# A nanobody against an ABM domain protein, side chain by side chain

The surface this nanobody covers has a helical stretch on one side, strands rich in charged residues on the other, and a hydrophobic loop connecting them. It belongs to an ABM domain-containing protein from Pseudomonadota. All structures and binding outcomes here come from computation, and none has been measured.

The target sequence: MAATDNANQNLVVTAFWEVNSGEEGTVADLLKDFLPQAQREPGVKAFQIHQNVAKPREFFFYEVFAGEAAFAEHQQTDHFKNIILGQAIPKLARRERSQFRFI

The starting nanobody: EVQLVESGGGLVQPGGSLTLSCAASGFISRVNFMAWYRQAPGKKRELVAGIERDGLTHYADSVKGRFTISRDNAKNSVYLQMNSLRAEDTAVYYCAADVELPDDPRYSRFYWGQGTLVTVSS

Predicted complex (target, then binder):
């Protein structure tokens, strides 16, 4: 019952960012400010951000939301708009985002 | 290479309206996120409004209720209807778009226009 409920409701979002050369420190600082705010959202079940050890311009995100509505709410938060859309996205050379379900 | 071309900027009185337009041209793959940013003198560039390919919109608090973003996916174009303009809306407005790479559409790249000036003054 519990495992089926989580699998049917959860939305997994992954993201990959390659930051513009020279901007990786600034983006890392923005993400350090952003991360705890994202983790406190009621609909966020997991939120992790990782920087590639060998390629510090590269970041990987693993995010789990309580459903599509929670993901929509995440994108409407002040910290998403101000930090992600307003400051970080303009500093990226390229990015990728994918959605998954639990199997 | 993708180019973004803005139009619609100009001088307008407080309380007035303008429509900004931006079209992507060149070798255009699928366009994902499209947005308007602005930068006033001495200030950091800030998001004004954004729109996802599926129509989800984002607005800065300072423009919510006054500005409306829309997009035409067939024309790879984004529009900003600006109503009830105020002096603090004076800025250079930049179109931005996140365009999928033609060789690997899992990835995308963020492109900028050159900007269009909006001046709100009596």

Residues are numbered sequentially along each chain, not by an antibody scheme. Each candidate is built on, and compared with, the best design so far, called the baseline.

## CDR2 and its neighbors

The binder's Tyr59 hydrogen-bonds through its backbone to the target's Lys81. Is Y59M positive, negative or neutral for affinity? Neutral, the prediction says, so the baseline stays. Methionine makes the same bond, which probably has little need of the ring.

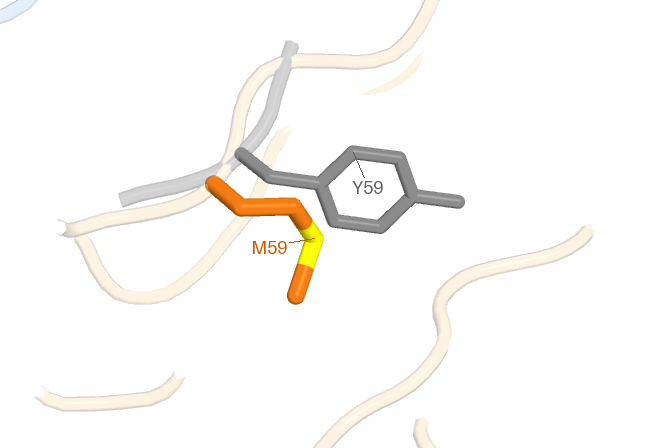
Y59M, with the old side chain gray and the new one orange; target residues, blue in close-ups, are too distant to appear here. The close-ups each come from a single predicted structure, whose polar contacts are dashed; the text counts only contacts that most of the models share.

The binder's Glu52 only grazes the target's Gln75 and Arg97. Will the target be bound less tightly after E52N? Yes, predicted binding weakens, and glutamate stays. Asparagine finds no lasting contact, and removing the negative charge may cost an attraction to Arg97.

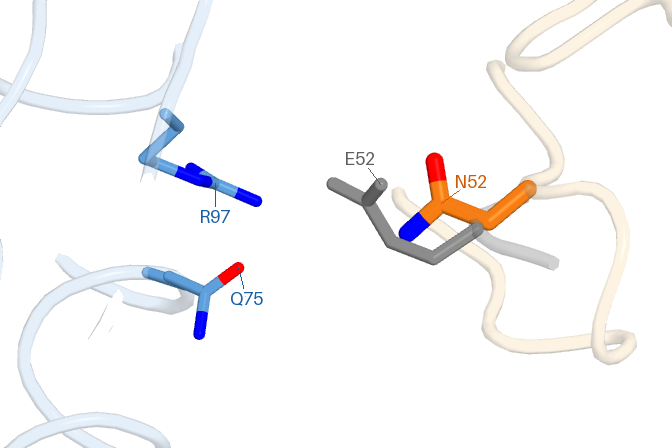
E52N beside the target's Gln75 and Arg97.

## Around the three CDR loops

In CDR3, Tyr107 rests against the target's strand residues Phe16, Arg94 and Glu96. Does Y107K strengthen the binder's hold? No, modelled binding stays roughly where it was, and tyrosine remains. Lysine touches only Glu96, while the binder's Arg106 gains a backbone-to-backbone hydrogen bond with the target's Arg97. That bond, or a positive charge near Glu96, may offset the lost packing.

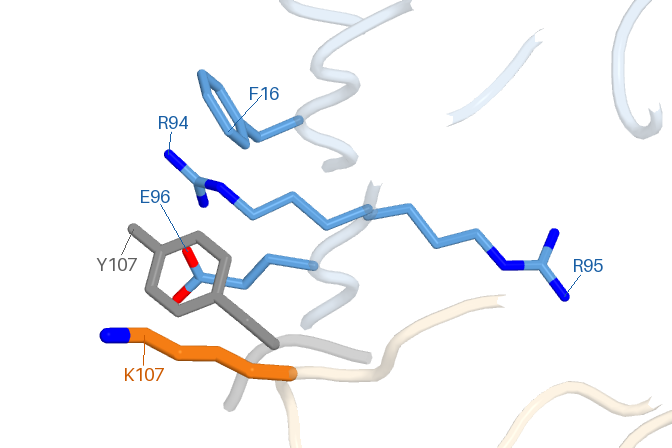
Y107K with the target's Phe16, Arg94, Arg95 and Glu96.

Ser29, in CDR1, has no consistent contact with the target. What happens to binding with S29Y? It is predicted to improve, and this candidate becomes the baseline. Tyrosine makes no lasting contact either, and the binder's Arg109 now sits near the like-charged target Arg94, so the contacts do not explain the gain.

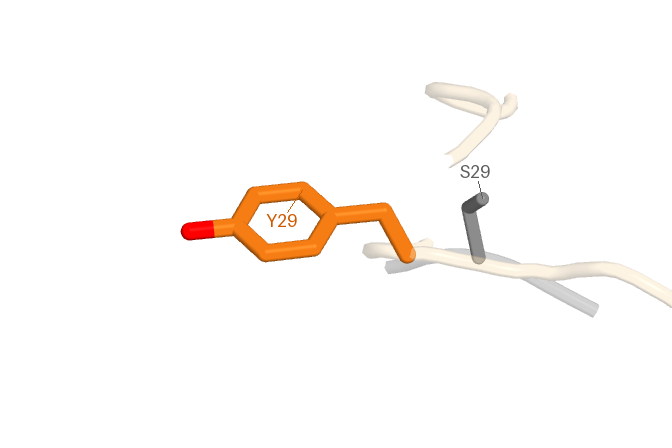
S29Y, with no target residue near enough to draw.

Back in CDR2, Tyr59 still has its backbone bond to the target's Lys81. How does Y59H rate for affinity? Most likely neutral, by the computation, and it is not kept. Histidine only brushes Lys81, which suggests that neither the tyrosine nor this bond is critical.

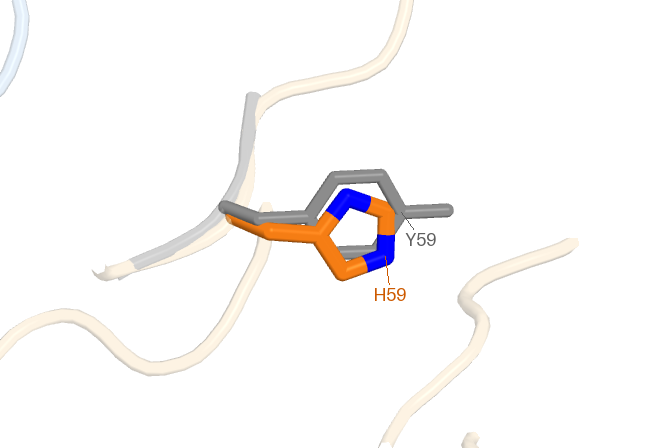
Y59H, with no target residue in drawing range.

## CDR3 and the target's strands

The binder's Asp98 forms a salt bridge with the target's Arg95. Will D98V loosen the grip? Yes, predicted binding is far weaker, so aspartate stays. Valine still lies against Arg95, and the binder's Phe110 picks up contact with the target's Pro90, but nonpolar packing seems a poor substitute for the charge pair.

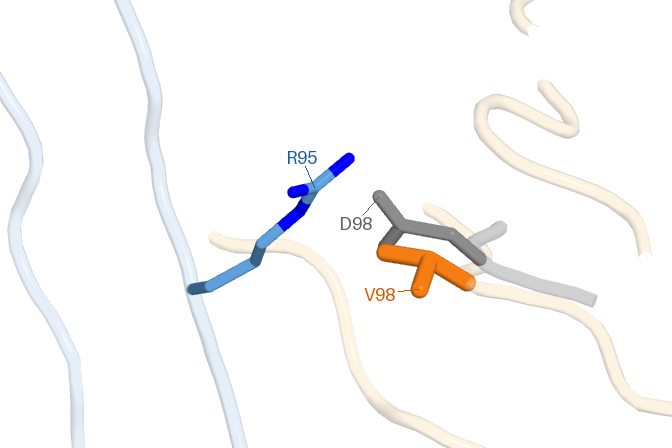
D98V next to the target's Arg95.

Leu56 in CDR2 leans on the target's Gln75. Ser108 in CDR3 holds the backbone of the target's Arg95 through both its own backbone and its hydroxyl. Does L56V/S108A strengthen binding? No, it is computed to weaken, and the pair is dropped. Valine leaves Gln75 and just skims Gln76, while alanine keeps only the backbone bond. Either loss could be responsible.

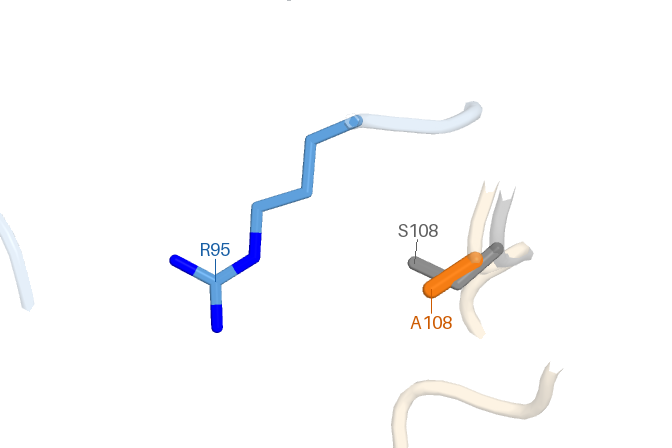
S108A, from the L56V/S108A pair, with the target's Arg95.

What happens if Ser108, with those same bonds to Arg95, is replaced on its own by S108I? Predicted binding gets much weaker, and serine stays. The backbone pairing survives, but the hydroxyl bond goes, as does the bond from the binder's Tyr59 to the target's Lys81. A bulkier, branched side chain may fit poorly this close to the strand.

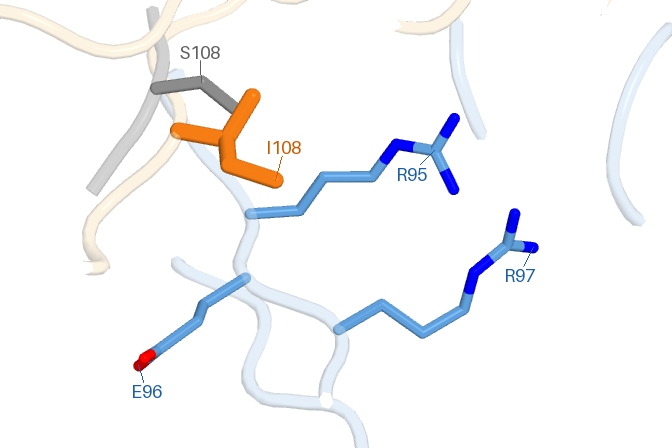
S108I alongside the target's Arg95, Glu96 and Arg97.

The binder's Tyr107 still covers the target's Phe16, Arg94 and Glu96. Is Y107D a gain, a loss or neither? A loss in predicted affinity, so it is set aside. Aspartate touches Arg94 and forms a salt bridge with it, but gives up Phe16 and brings negative charge near Glu96. Since lysine also loses Phe16 and is tolerated, repulsion is a plausible cause.

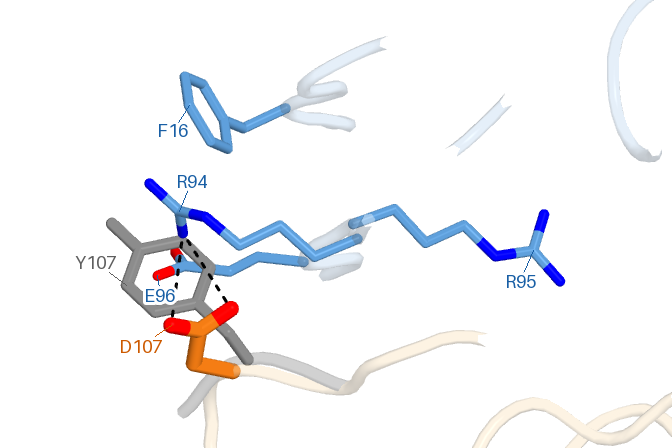
Y107D among the target's Phe16, Arg94, Arg95 and Glu96.

Val99 in CDR3 makes no persistent target contact. Will the target be held less tightly after V99A? No, more tightly according to the prediction, and Ala99 joins Tyr29 in the baseline. Alanine has no stable contact either. It may help the loop settle, but the contacts offer no explanation.

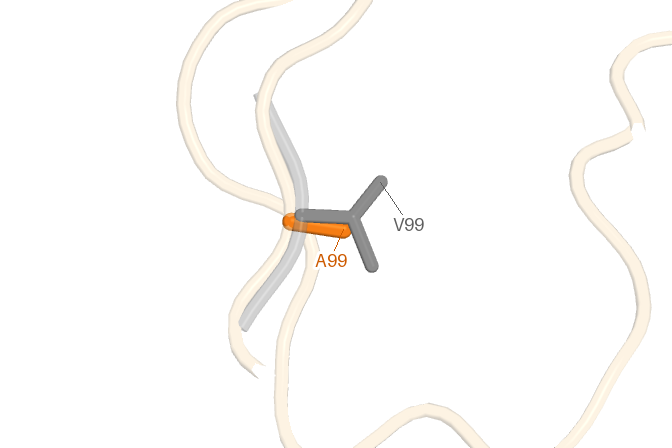
V99A, with no target residue close enough to show.

## The connecting loop and its flanks

In this baseline, CDR3's Phe110 nestles against the target's Ile89, Leu92, Arg94 and Arg95, and pairs its backbone with that of Ala93. Does F110W tighten the hold? No, modelled binding falls sharply, and phenylalanine stays. Tryptophan reaches only Ile89 and Pro90 and loses the backbone bond, as though the larger ring cannot sit in the same place.

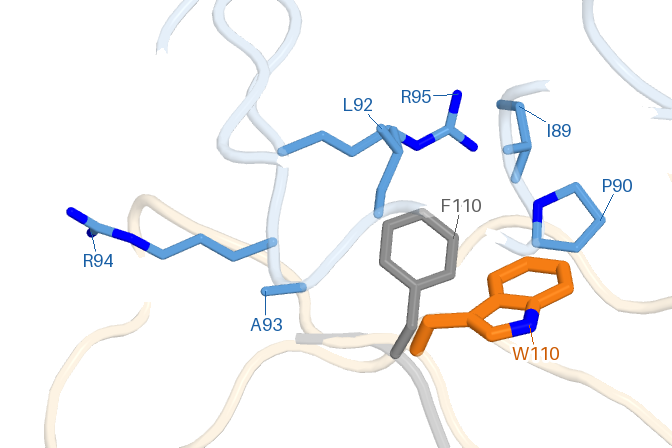
F110W with the target's Ile89, Pro90 and Leu92 through Arg95.

His58 in CDR2 touches the target's helical Gln75 and Leu85 and hydrogen-bonds to the Gln75 backbone. Arg109 in CDR3 lies against the target's Arg94, positive beside positive. What does H58Y/R109Y do to binding? The prediction improves, and both replacements enter the baseline.

Tyr58 hydrogen-bonds to Gln75 and extends the old packing to the target's Phe80, while Tyr109 rests on Arg94 without the repulsion. The binder's Tyr59 loses its bond to Lys81, and Ser108 its hydroxyl bond to Arg95. Better packing, charge relief or both may outweigh those losses; the pair cannot tell us which.

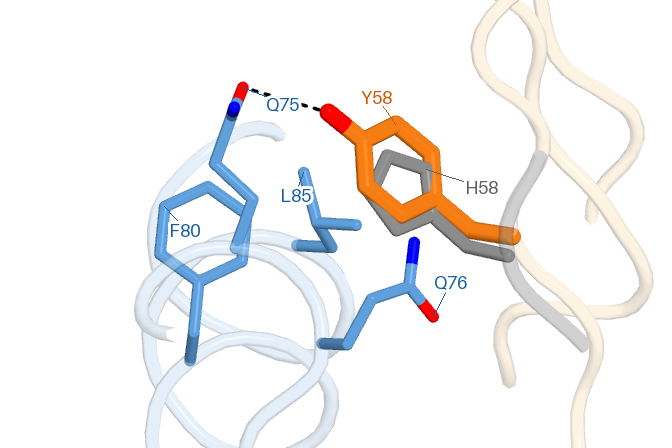
H58Y, from the H58Y/R109Y pair, with the target's Gln75, Gln76, Phe80 and Leu85.

## Along the target's Ala93 to Glu96

The binder's Ser108 now holds the target's Arg95 by backbone pairing alone. Is S108Y positive, negative or neutral? Negative for computed affinity, so serine remains. Tyrosine keeps the pairing and even adds packing on Arg95, leaving no lost contact to blame. As with isoleucine, the position may simply disfavor bulk.

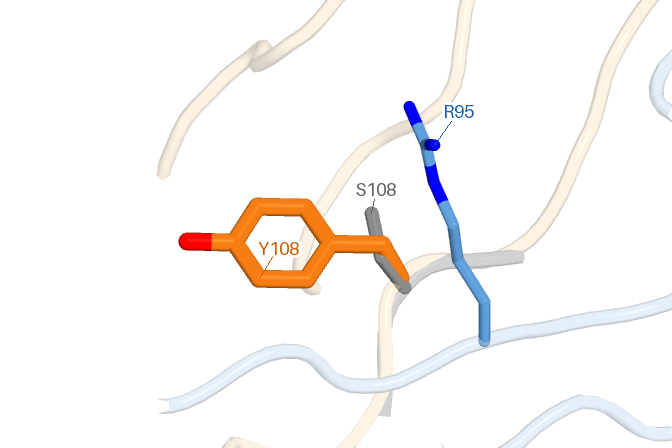
S108Y beside the target's Arg95.

The binder's Phe110 now contacts the target's Ile89 and everything from Leu92 to Arg95, still bonded to the Ala93 backbone. Will binding be looser after F110L? Yes, it is predicted to be far looser, and the baseline stands. Leucine keeps the bond but packs against Leu92 alone, suggesting that hydrophobicity cannot replace the ring's broad reach.

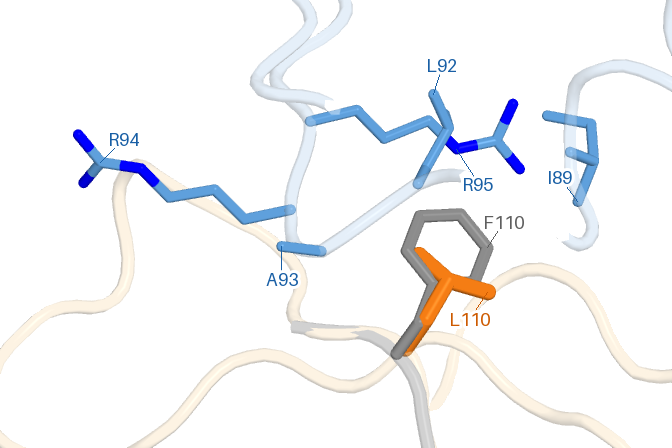
F110L with the target's Ile89 and Leu92 through Arg95.

The binder's Tyr109 lies on the target's Arg94, while Phe110 spans loop and strand. Does Y109E/F110A strengthen binding? No, it is expected to weaken, and neither replacement is kept. Glutamate touches Arg94 without a salt bridge, and alanine retains only its bond and packing with Ala93. The missing phenylalanine ring is a likely cost, though the two effects are not separated.

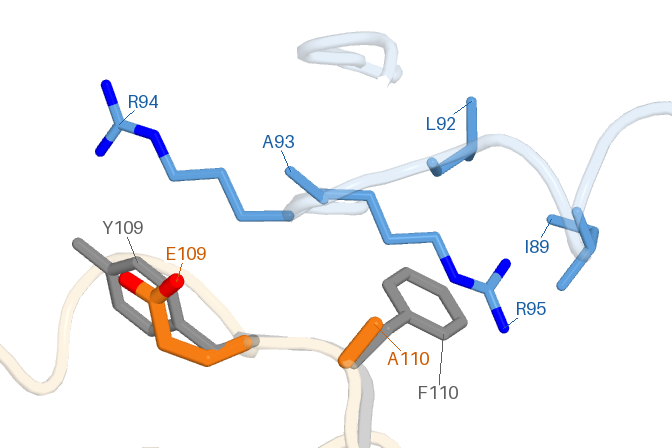
Y109E/F110A with the target's Ile89 and Leu92 through Arg95.

The binder's Tyr107 and Tyr109 both touch the target's Arg94, with Tyr107 also on Phe16 and Glu96. What happens with Y107F/Y109R? Predicted binding drops steeply, so both tyrosines stay. Phe107 keeps the same partners, while Arg109 again puts like charge against Arg94. The binder's Tyr58 gains contact with the target's Lys81, and Phe110 loses its packing on Ala93. Renewed repulsion is a reasonable suspect, but the missing hydroxyl at 107 may matter too.

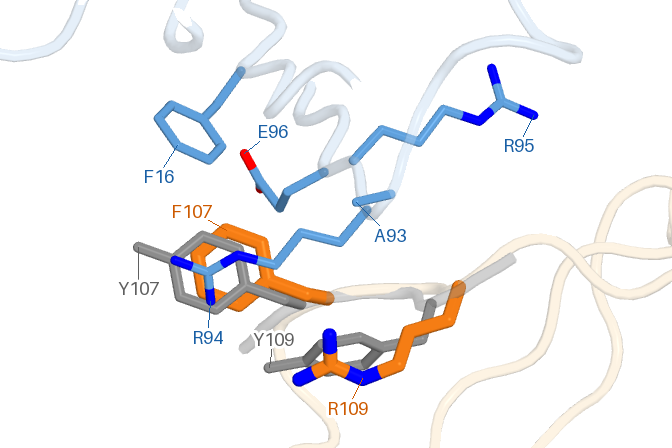
Y107F/Y109R with the target's Phe16 and Ala93 through Glu96.

The binder's Phe110 still stretches from the target's Ile89 to Arg95. How does F110I rate for affinity? Negative in the prediction, and it is not adopted. Like leucine, isoleucine keeps the Ala93 backbone bond and packs only against Leu92, so it probably covers too little of this surface.

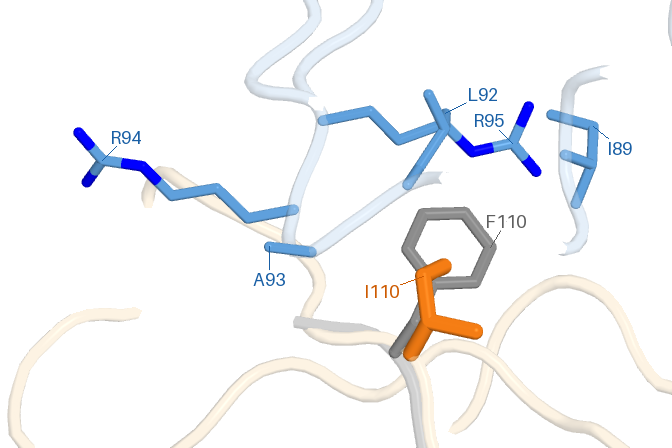
F110I with the target's Ile89 and Leu92 through Arg95.

## The whole interface

The best design of the series carries S29Y/H58Y/V99A/R109Y and is predicted to bind far better than the start, with a confidently modelled interface.

Its sequence: EVQLVESGGGLVQPGGSLTLSCAASGFIYRVNFMAWYRQAPGKKRELVAGIERDGLTYYADSVKGRFTISRDNAKNSVYLQMNSLRAEDTAVYYCAADAELPDDPRYSYFYWGQGTLVTVSS

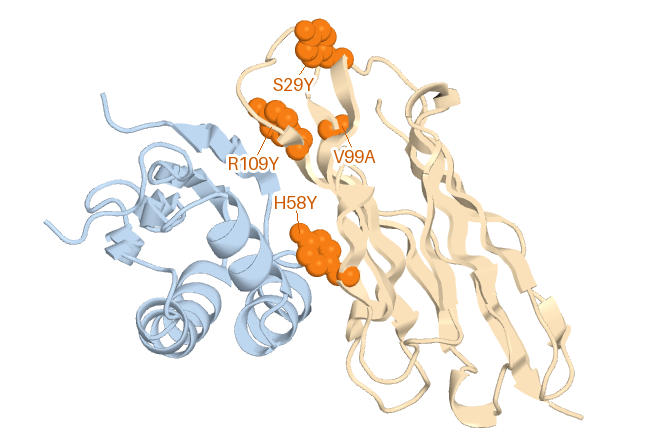
The final complex, with the target pale blue, the binder pale orange and the side chains that differ from the start as orange spheres.

Along the target's strands, the predictions favor a CDR3 that pairs backbones and respects the local charges. That means an acidic Asp98 facing the target's Arg95, a small, polar Ser108, and Phe110 spanning loop and strand, where tryptophan, leucine and isoleucine all fall short. Binder position 107 accepts tyrosine or lysine. In CDR2, Glu52 is preferred to asparagine and ends up in a salt bridge with the target's Arg97.

Tyr58 on the helical face and an uncharged Tyr109 against the target's Arg94 are favored as a pair. Tyr29 and Ala99 help without lasting target contact, and position 59 is tolerant. The binder's Phe33, Tyr37, Leu47 and Trp112 cover the target's Leu85 and Pro90, though no candidate tests them. The predictions argue against trading the Asp98 salt bridge for nonpolar packing, adding bulk at 108, and placing like charges beside the target's Glu96 or, probably, Arg94.